Target, the bacterial DNA protection during starvation protein: MIAKSGMRATKNHVAAESREKLVAMQNGLLAALTDLHSQLKQAHWNLRGPGFIALHEMFDEAAGEVTGYIDDVAERIGQLGGLASGTVRDAAAATPLAAYPEGLTEQAMTIEVVSTALAETAKRTRQAIDDADNLGDQVTADLYTEITAGLDKTLWFVESHVG

Starting binder: GEEREYEREFREFLDLLEERGELGRKERAQELYDRIAEDDSEEAYVEYRRLMRALAAENPDDPELRAYVRDGLIAAASARREARARRARAAR

Backbone model:
Amino acid sequence: MIAKSGMRATKNHVAAESREKLVAMQNGLLAALTDLHSQLKQAHWNLRGPGFIALHEMFDEAAGEVTGYIDDVAERIGQLGGLASGTVRDAAAATPLAAYPEGLTEQAMTIEVVSTALAETAKRTRQAIDDADNLGDQVTADLYTEITAGLDKTLWFVESHVG
Amino acid sequence: GEEREYEREFREFLDLLEERGELGRKERAQELYDRIAEDDSEEAYVEYRRLMRALAAENPDDPELRAYVRDGLIAAASARREARARRARAAR
Repeated sequence: MIAKSGMRATKNHVAAESREKLVAMQNGLLAALTDLHSQLKQAHWNLRGPGFIALHEMFDEAAGEVTGYIDDVAERIGQLGGLASGTVRDAAAATPLAAYPEGLTEQAMTIEVVSTALAETAKRTRQAIDDADNLGDQVTADLYTEITAGLDKTLWFVESHVG
Repeated sequence: GEEREYEREFREFLDLLEERGELGRKERAQELYDRIAEDDSEEAYVEYRRLMRALAAENPDDPELRAYVRDGLIAAASARREARARRARAAR
């Protein structure tokens, strides 16, 4: 039986009230990352243009990195005693990202859409560093520091195709 | 060459430390950052994070400083990522 809050008992040293807030915050990020992964794969599959091979491969590699971030976030939720909300339907209900445009194949717009999704996600993982630190969980703050650095690099790679 | 955004953010963080009279920490942060960026020094990375967190902990009611500390942590993580990528390319 899951407790009233949906939290399980744990010997983890983070205070119980903080763990509850951290789990809620991270489930929001899990939705964003899940949606981001799907948009990267959509771009990978449907992009057309003179930069096709480089972008095709780069988006797939980025999606692979985001898969790792999703797993790390979901497992941190579990370590804090929470339940990860990791299904496609959970993400669809909660994602803060704009919808991926129907029928998009054109390279310049694909770069614009993907870079926007990356930036919005990175903005939120950046805020999560502060939120975790303020809640007394530096391990969670370190996780989002690493994720933010990775997303920032991917954004730089994507944006460099415009210049 | 061309400066990356995280590099500019790190320099702005150092400028804030100077502005706040934290010259010793500015110098130490620069030394540690350089070892991270050039050598992927794990020791420097651990010490850099410890320095940043100490600075934030000493200033709980200073949101500007705390934002720059966060940016400095991201900058070091980014620099470390780049150093590792360079080493991986060189090993091929």

Nothing here was tested at the bench: all structures and effects on binding are model predictions.

## Candidate 1: R53K

Against the target, the R53K variant is predicted to perform worse than the starting binder, which remains the template. R53, in the binder's helix 3, lies against target Q138 and forms a salt bridge with D142. Lysine keeps the charge but yields no reliable pose, so arginine's reach or broader head group may matter.

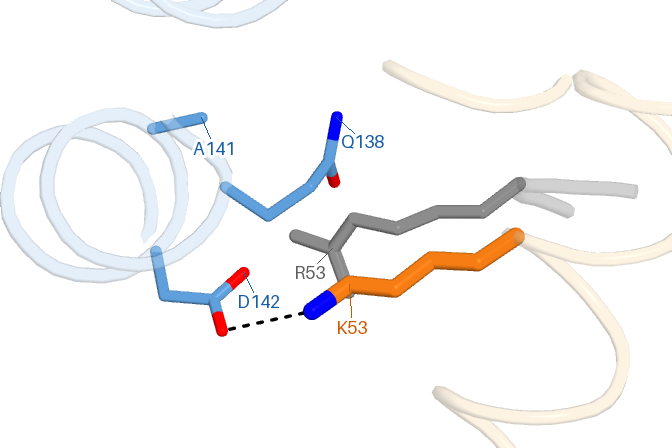
R53K near target Q138, A141 and D142, with the old side chain gray, the new one orange and target residues blue. Here and below, any dashes link polar atoms that lie close in one sampled model; a bond that most other predictions lack is treated as absent in the text.

## Candidate 2: A67W

If A67W is introduced, binding is expected to weaken sharply. Binder A67, in helix 4, has no stable contact with the target, and the model cannot place the tryptophan variant with confidence. The large ring may be hard to accommodate among its present neighbors.

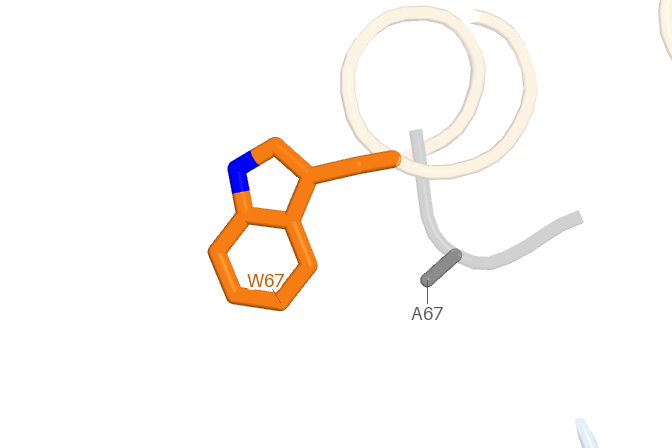
A67W, with no target residue close enough to draw.

## Candidate 3: E9I/I74L/E82D

For E9I/I74L/E82D, predicted binding deteriorates greatly. In the template, E9 (helix 1) pairs with target R126, I74 (helix 4) packs against R126, I129, T148 and A149, and E82 (helix 4) pairs with K153. Removing one charge, reshaping a hydrophobic side chain and shortening an acid leaves no dependable pose, and the effects cannot be separated.

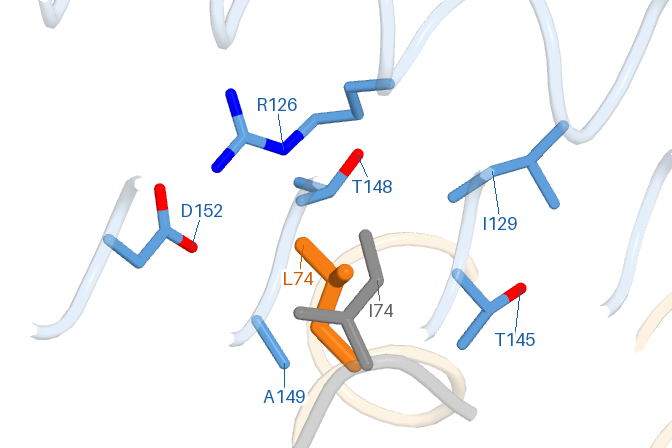
I74L among target R126, I129, T148 and A149.

## Candidate 4: E9A/I74L/E82K

The E9A/I74L/E82K variant performs far worse than the template in the model, again without a settled pose. Alanine cannot pair with target R126, and lysine at binder position 82 could repel K153. Both triple variants contain I74L, which makes it suspect without isolating it.

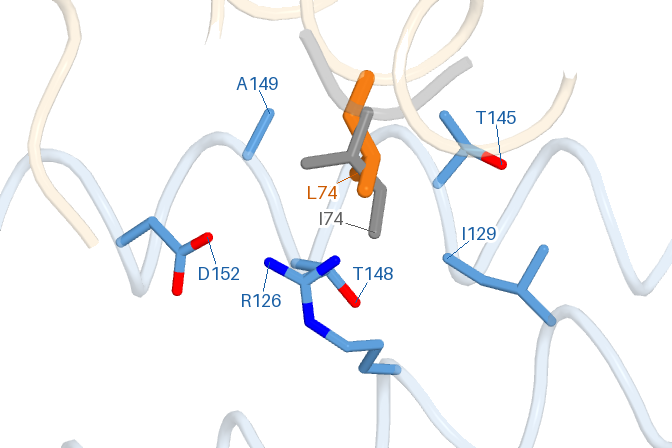
I74L beside target I129, T145, T148 and A149.

## Candidate 5: L73F/A77N/E82R

With L73F/A77N/E82R, binding is expected to weaken greatly. In helix 4, binder L73 only grazes target T145, and A77 lightly meets T145, E146 and A149. The variant has no trustworthy pose. Larger side chains may crowd this surface, and R82 would bring a like charge toward target K153.

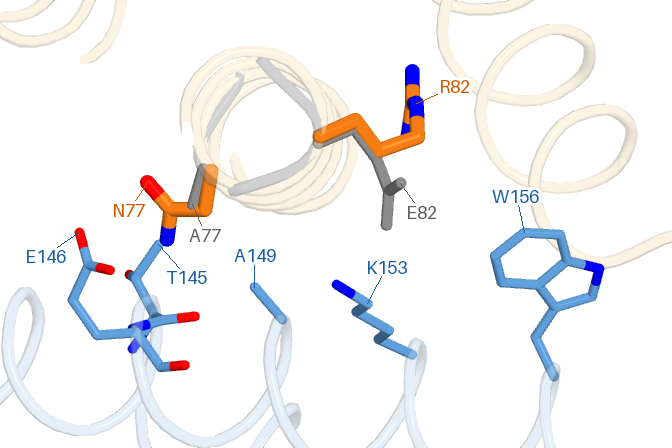
A77N and E82R laid onto the template's pose, near target T145, E146, A149 and K153.

## Candidate 6: D40G/A67W/R70I

For D40G/A67W/R70I, predicted binding improves greatly, and this becomes the template. Binder R70, in helix 4, paired with target D130 but sat close to the positive R126. I70 packs against R126, I129 and D130 without that repulsion, while binder R66 gains a salt bridge to D130. W67 rests on R126, with a backbone hydrogen bond to it. Loop position 40 has no lasting target contact before or after.

Since A67W alone fared badly, its effect appears to depend on context. The smaller, neutral I70 may make room for the ring, though no substitution can be credited alone.

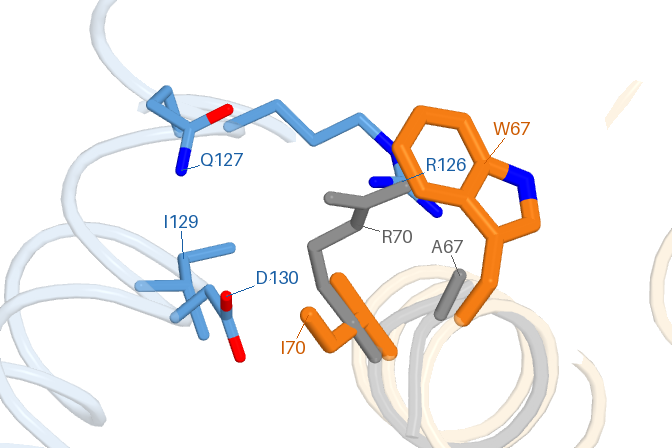
R70I and A67W beside target R126, Q127, I129 and D130.

## Candidate 7: Y45D

The Y45D variant is predicted to perform far worse than the template. Binder Y45, in helix 3, hydrogen-bonds to target E146. Aspartate gives no credible pose, plausibly because it sets a negative charge near that glutamate.

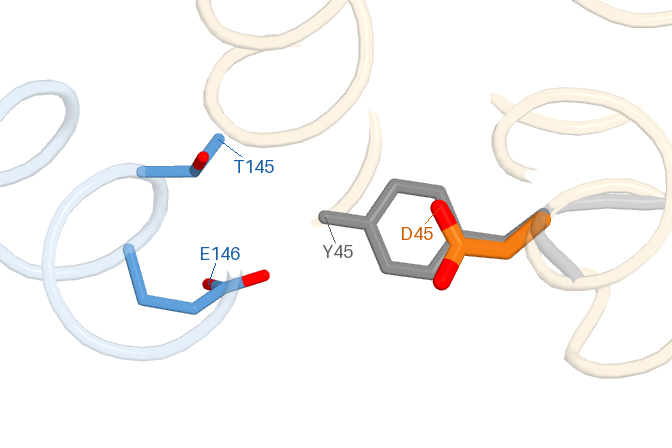
Y45D laid onto the template's pose, near target T145 and E146.

## Candidate 8: A85E

If A85E is introduced, binding is expected to improve, and the substitution joins the template. Binder A85, in helix 4, made no consistent contact, whereas glutamate forms a salt bridge with target K153. This second acid near the lysine, alongside binder E82, seems to outweigh R81's lost packing on target A149.

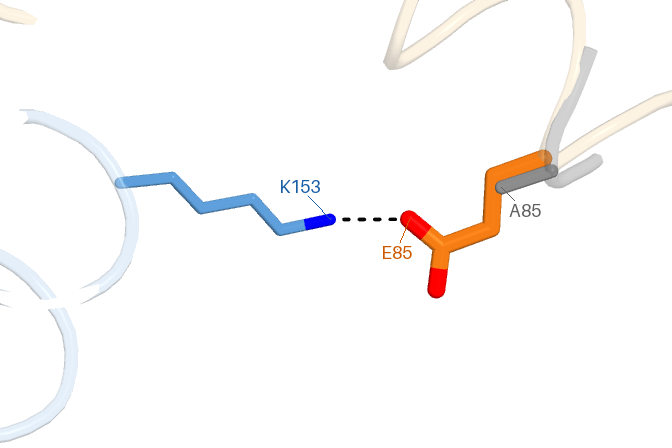
A85E with target K153.

## Candidate 9: R53K

For R53K on the updated template, predicted binding deteriorates. Here binder R53 packs against and hydrogen-bonds to target Q138, and pairs with D142. Lysine retains only the packing, suggesting that positive charge alone cannot replace arginine's geometry.

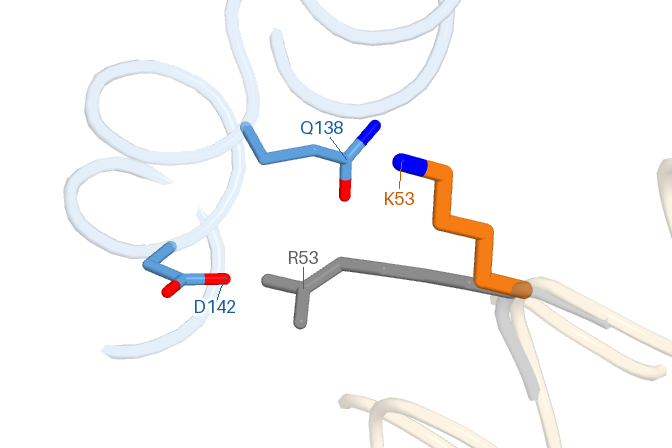
R53K beside target Q138 and D142.

## Candidate 10: K26R

The K26R variant performs on par with the template in the model and is not kept. Neither side chain at this helix 2 position of the binder engages the target, consistent with a neutral swap away from the interface.

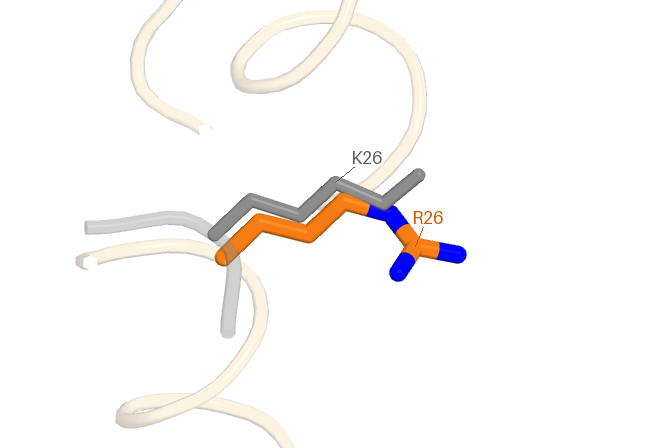
K26R, with no target residue near enough to show.

## Candidate 11: R66M

With R66M, binding is expected to weaken sharply. Binder R66, in helix 4, forms a salt bridge with target D133 and a hydrogen bond with N134. Methionine is long but offers neither charge nor hydrogen-bond donors, which probably explains why no firm pose emerges.

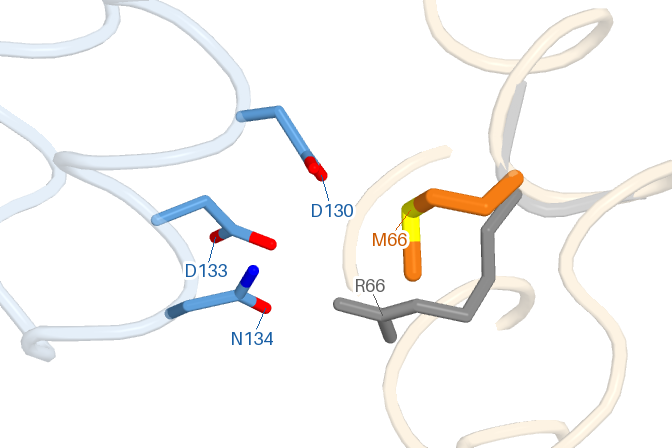
R66M laid onto the template's pose, near target D130, D133 and N134.

## Candidate 12: R4E/W67E/E85A

For R4E/W67E/E85A, predicted binding deteriorates. Binder loop position 4 still packs on target W156. E67 keeps the backbone hydrogen bond to R126 and trades ring packing for a salt bridge. A85 loses the pairing with target K153, and binder E82 stops packing on that lysine. Undoing the favorable A85E could explain the decline, so the merit of E67 is unclear.

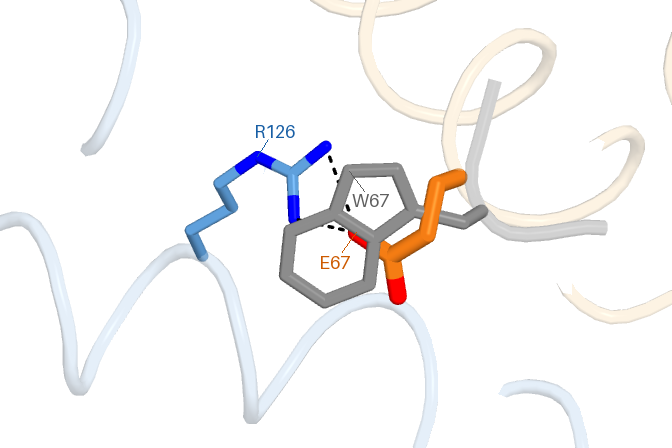
W67E beside target R126.

## Candidate 13: R66L

The R66L variant is predicted to perform far worse than the template and cannot be placed reliably. Like methionine, leucine cannot reproduce binder R66's bonds to target D133 and N134. Together, the results suggest that this acidic, polar patch needs more than hydrophobic bulk.

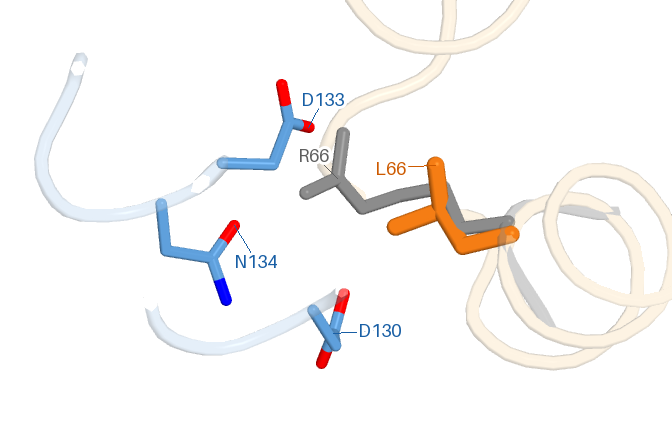
R66L laid onto the template's pose, facing target D130, D133 and N134.

## Candidate 14: E82Y

If E82Y is introduced, binding is expected to weaken greatly. Binder E82 both packs against target K153 and pairs with its charge, while tyrosine holds no stable contact. Binder R81 gains packing on target G150, but apparently neither this nor E85 makes up for the missing acid.

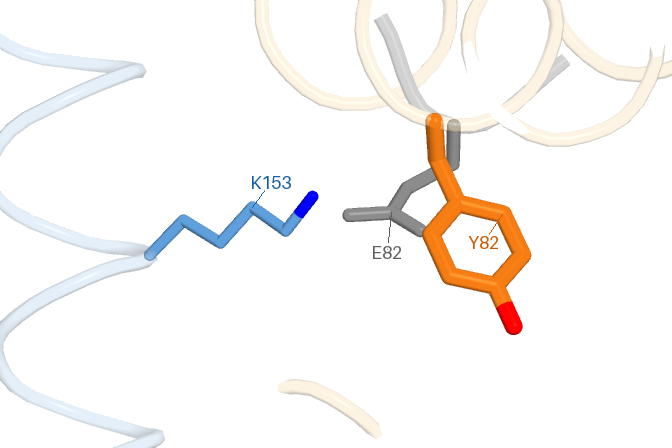
E82Y near target K153.

## Candidate 15: Y45V

For Y45V, predicted binding improves, and the variant becomes the template. Valine gives up the hydrogen bond to target E146 and makes no lasting contact itself. However, binder R49 now forms a salt bridge with E146, and R81 packs on A149 and G150, although E82 loses its packing on K153.

Removing the ring may give R49 access to E146. The tyrosine's bond is evidently dispensable, which supports charge repulsion as the problem with Y45D.

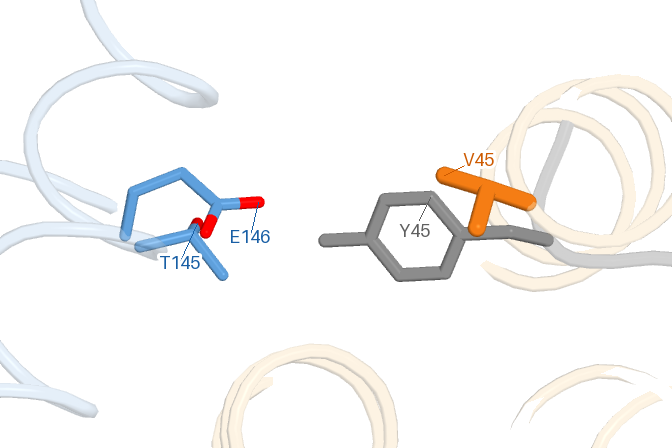
Y45V near target T145 and E146.

## Candidate 16: E2N/R4K/R81H

The E2N/R4K/R81H variant performs far worse than the template in the model. In the binder's opening loop, position 2 stays out of contact and K4 still packs on target W156. In helix 4, H81 trades arginine's packing on A149 and G150 for a hydrogen bond to E146, while binder R53 gains a salt bridge to D133. The lost packing is a plausible cause, but R81H is not isolated.

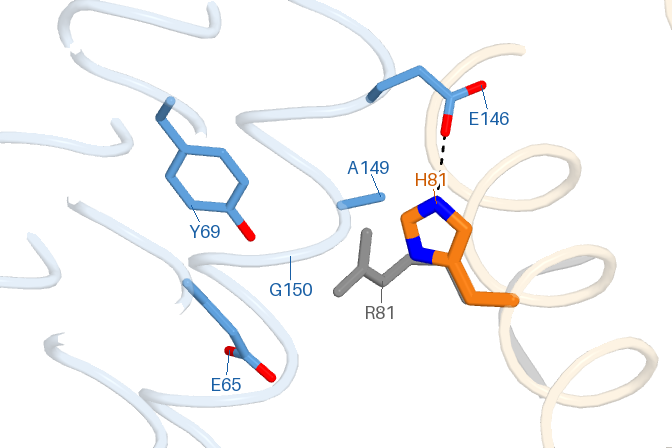
R81H near target Y69, E146, A149 and G150.

## Candidate 17: R4E/I70R/I74F

With R4E/I70R/I74F, binding is expected to weaken sharply, and no convincing pose is found. Binder R4 had packed on target W156, and both isoleucines on R126 and I129. R70 restores a positive charge near R126, beside W67 as in candidate 2, and phenylalanine may be too bulky against T148 and A149. Any of the three could contribute.

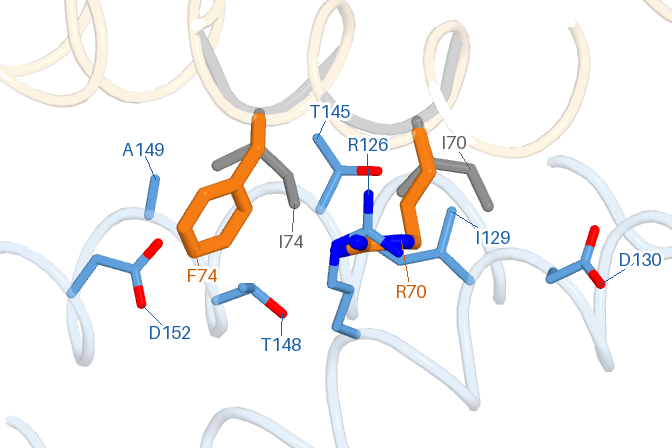
I74F and I70R laid onto the template's pose, near target R126, I129, D130, T148 and A149.

## Candidate 18: W67A/I70R/E85A

For W67A/I70R/E85A, predicted binding deteriorates greatly. Binder A67 loses the contacts with target R126, and A85 only brushes K153. R70 again sits near the like-charged R126 and pairs with D130, which binder R66 relinquishes. These reversions support the earlier gains as a group without ranking them.

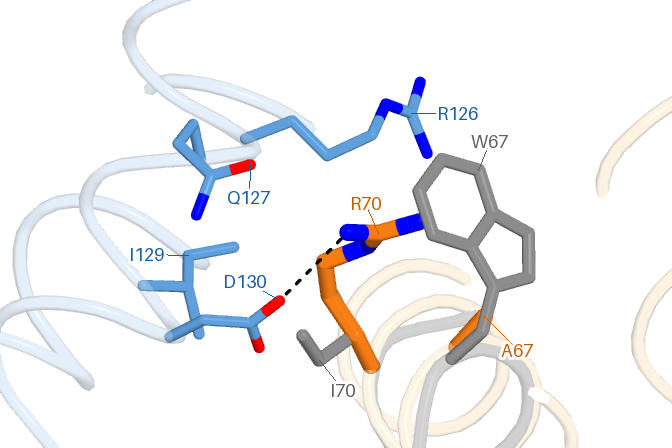
I70R and W67A beside target R126, Q127, I129 and D130.

## Final design

The best design overall is candidate 15, carrying D40G/Y45V/A67W/R70I/A85E. It has a confidently modelled interface and is predicted to bind far better than the starting binder.

Final sequence: GEEREYEREFREFLDLLEERGELGRKERAQELYDRIAEDGSEEAVVEYRRLMRALAAENPDDPELRWYVIDGLIAAASARREARERRARAAR

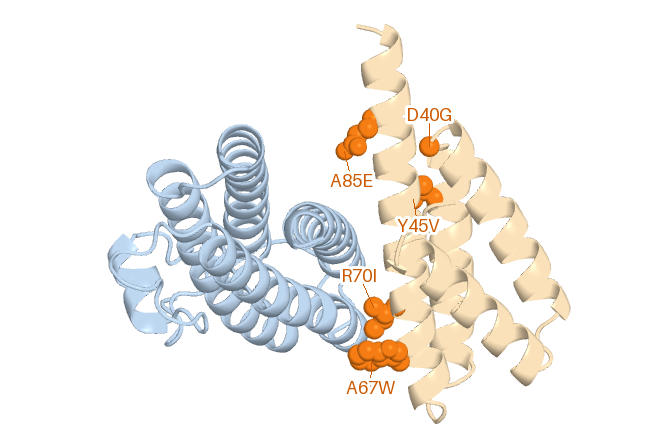
The final complex, with the target pale blue, the binder pale orange and side chains that differ from the start as orange spheres.

## What the target wants

The predictions favor a hydrophobic center on binder helix 4, with complementary charges around it. I70 and I74 cover target R126 and I129, and I74 extends to T148 and A149. Binder D71 pairs with R126, and W67 rests on it, though tryptophan is favored only in the company of D40G/R70I.

The target's acidic patches suit arginines: binder R66 at D130, D133 and N134, R49 at D142 and E146, and R53 nearby at Q138. Target K153 suits glutamates at both 82 and 85. Binder R81 packs on A149 and G150, R4 meets W156, and position 45 does best with a small, neutral side chain.

The predictions argue against hydrophobic residues at 66, lysine at 53, aspartate at 45 and replacing E82. They also discourage arginine at 70 and changes to I74 or R81, though that evidence comes only from combined substitutions.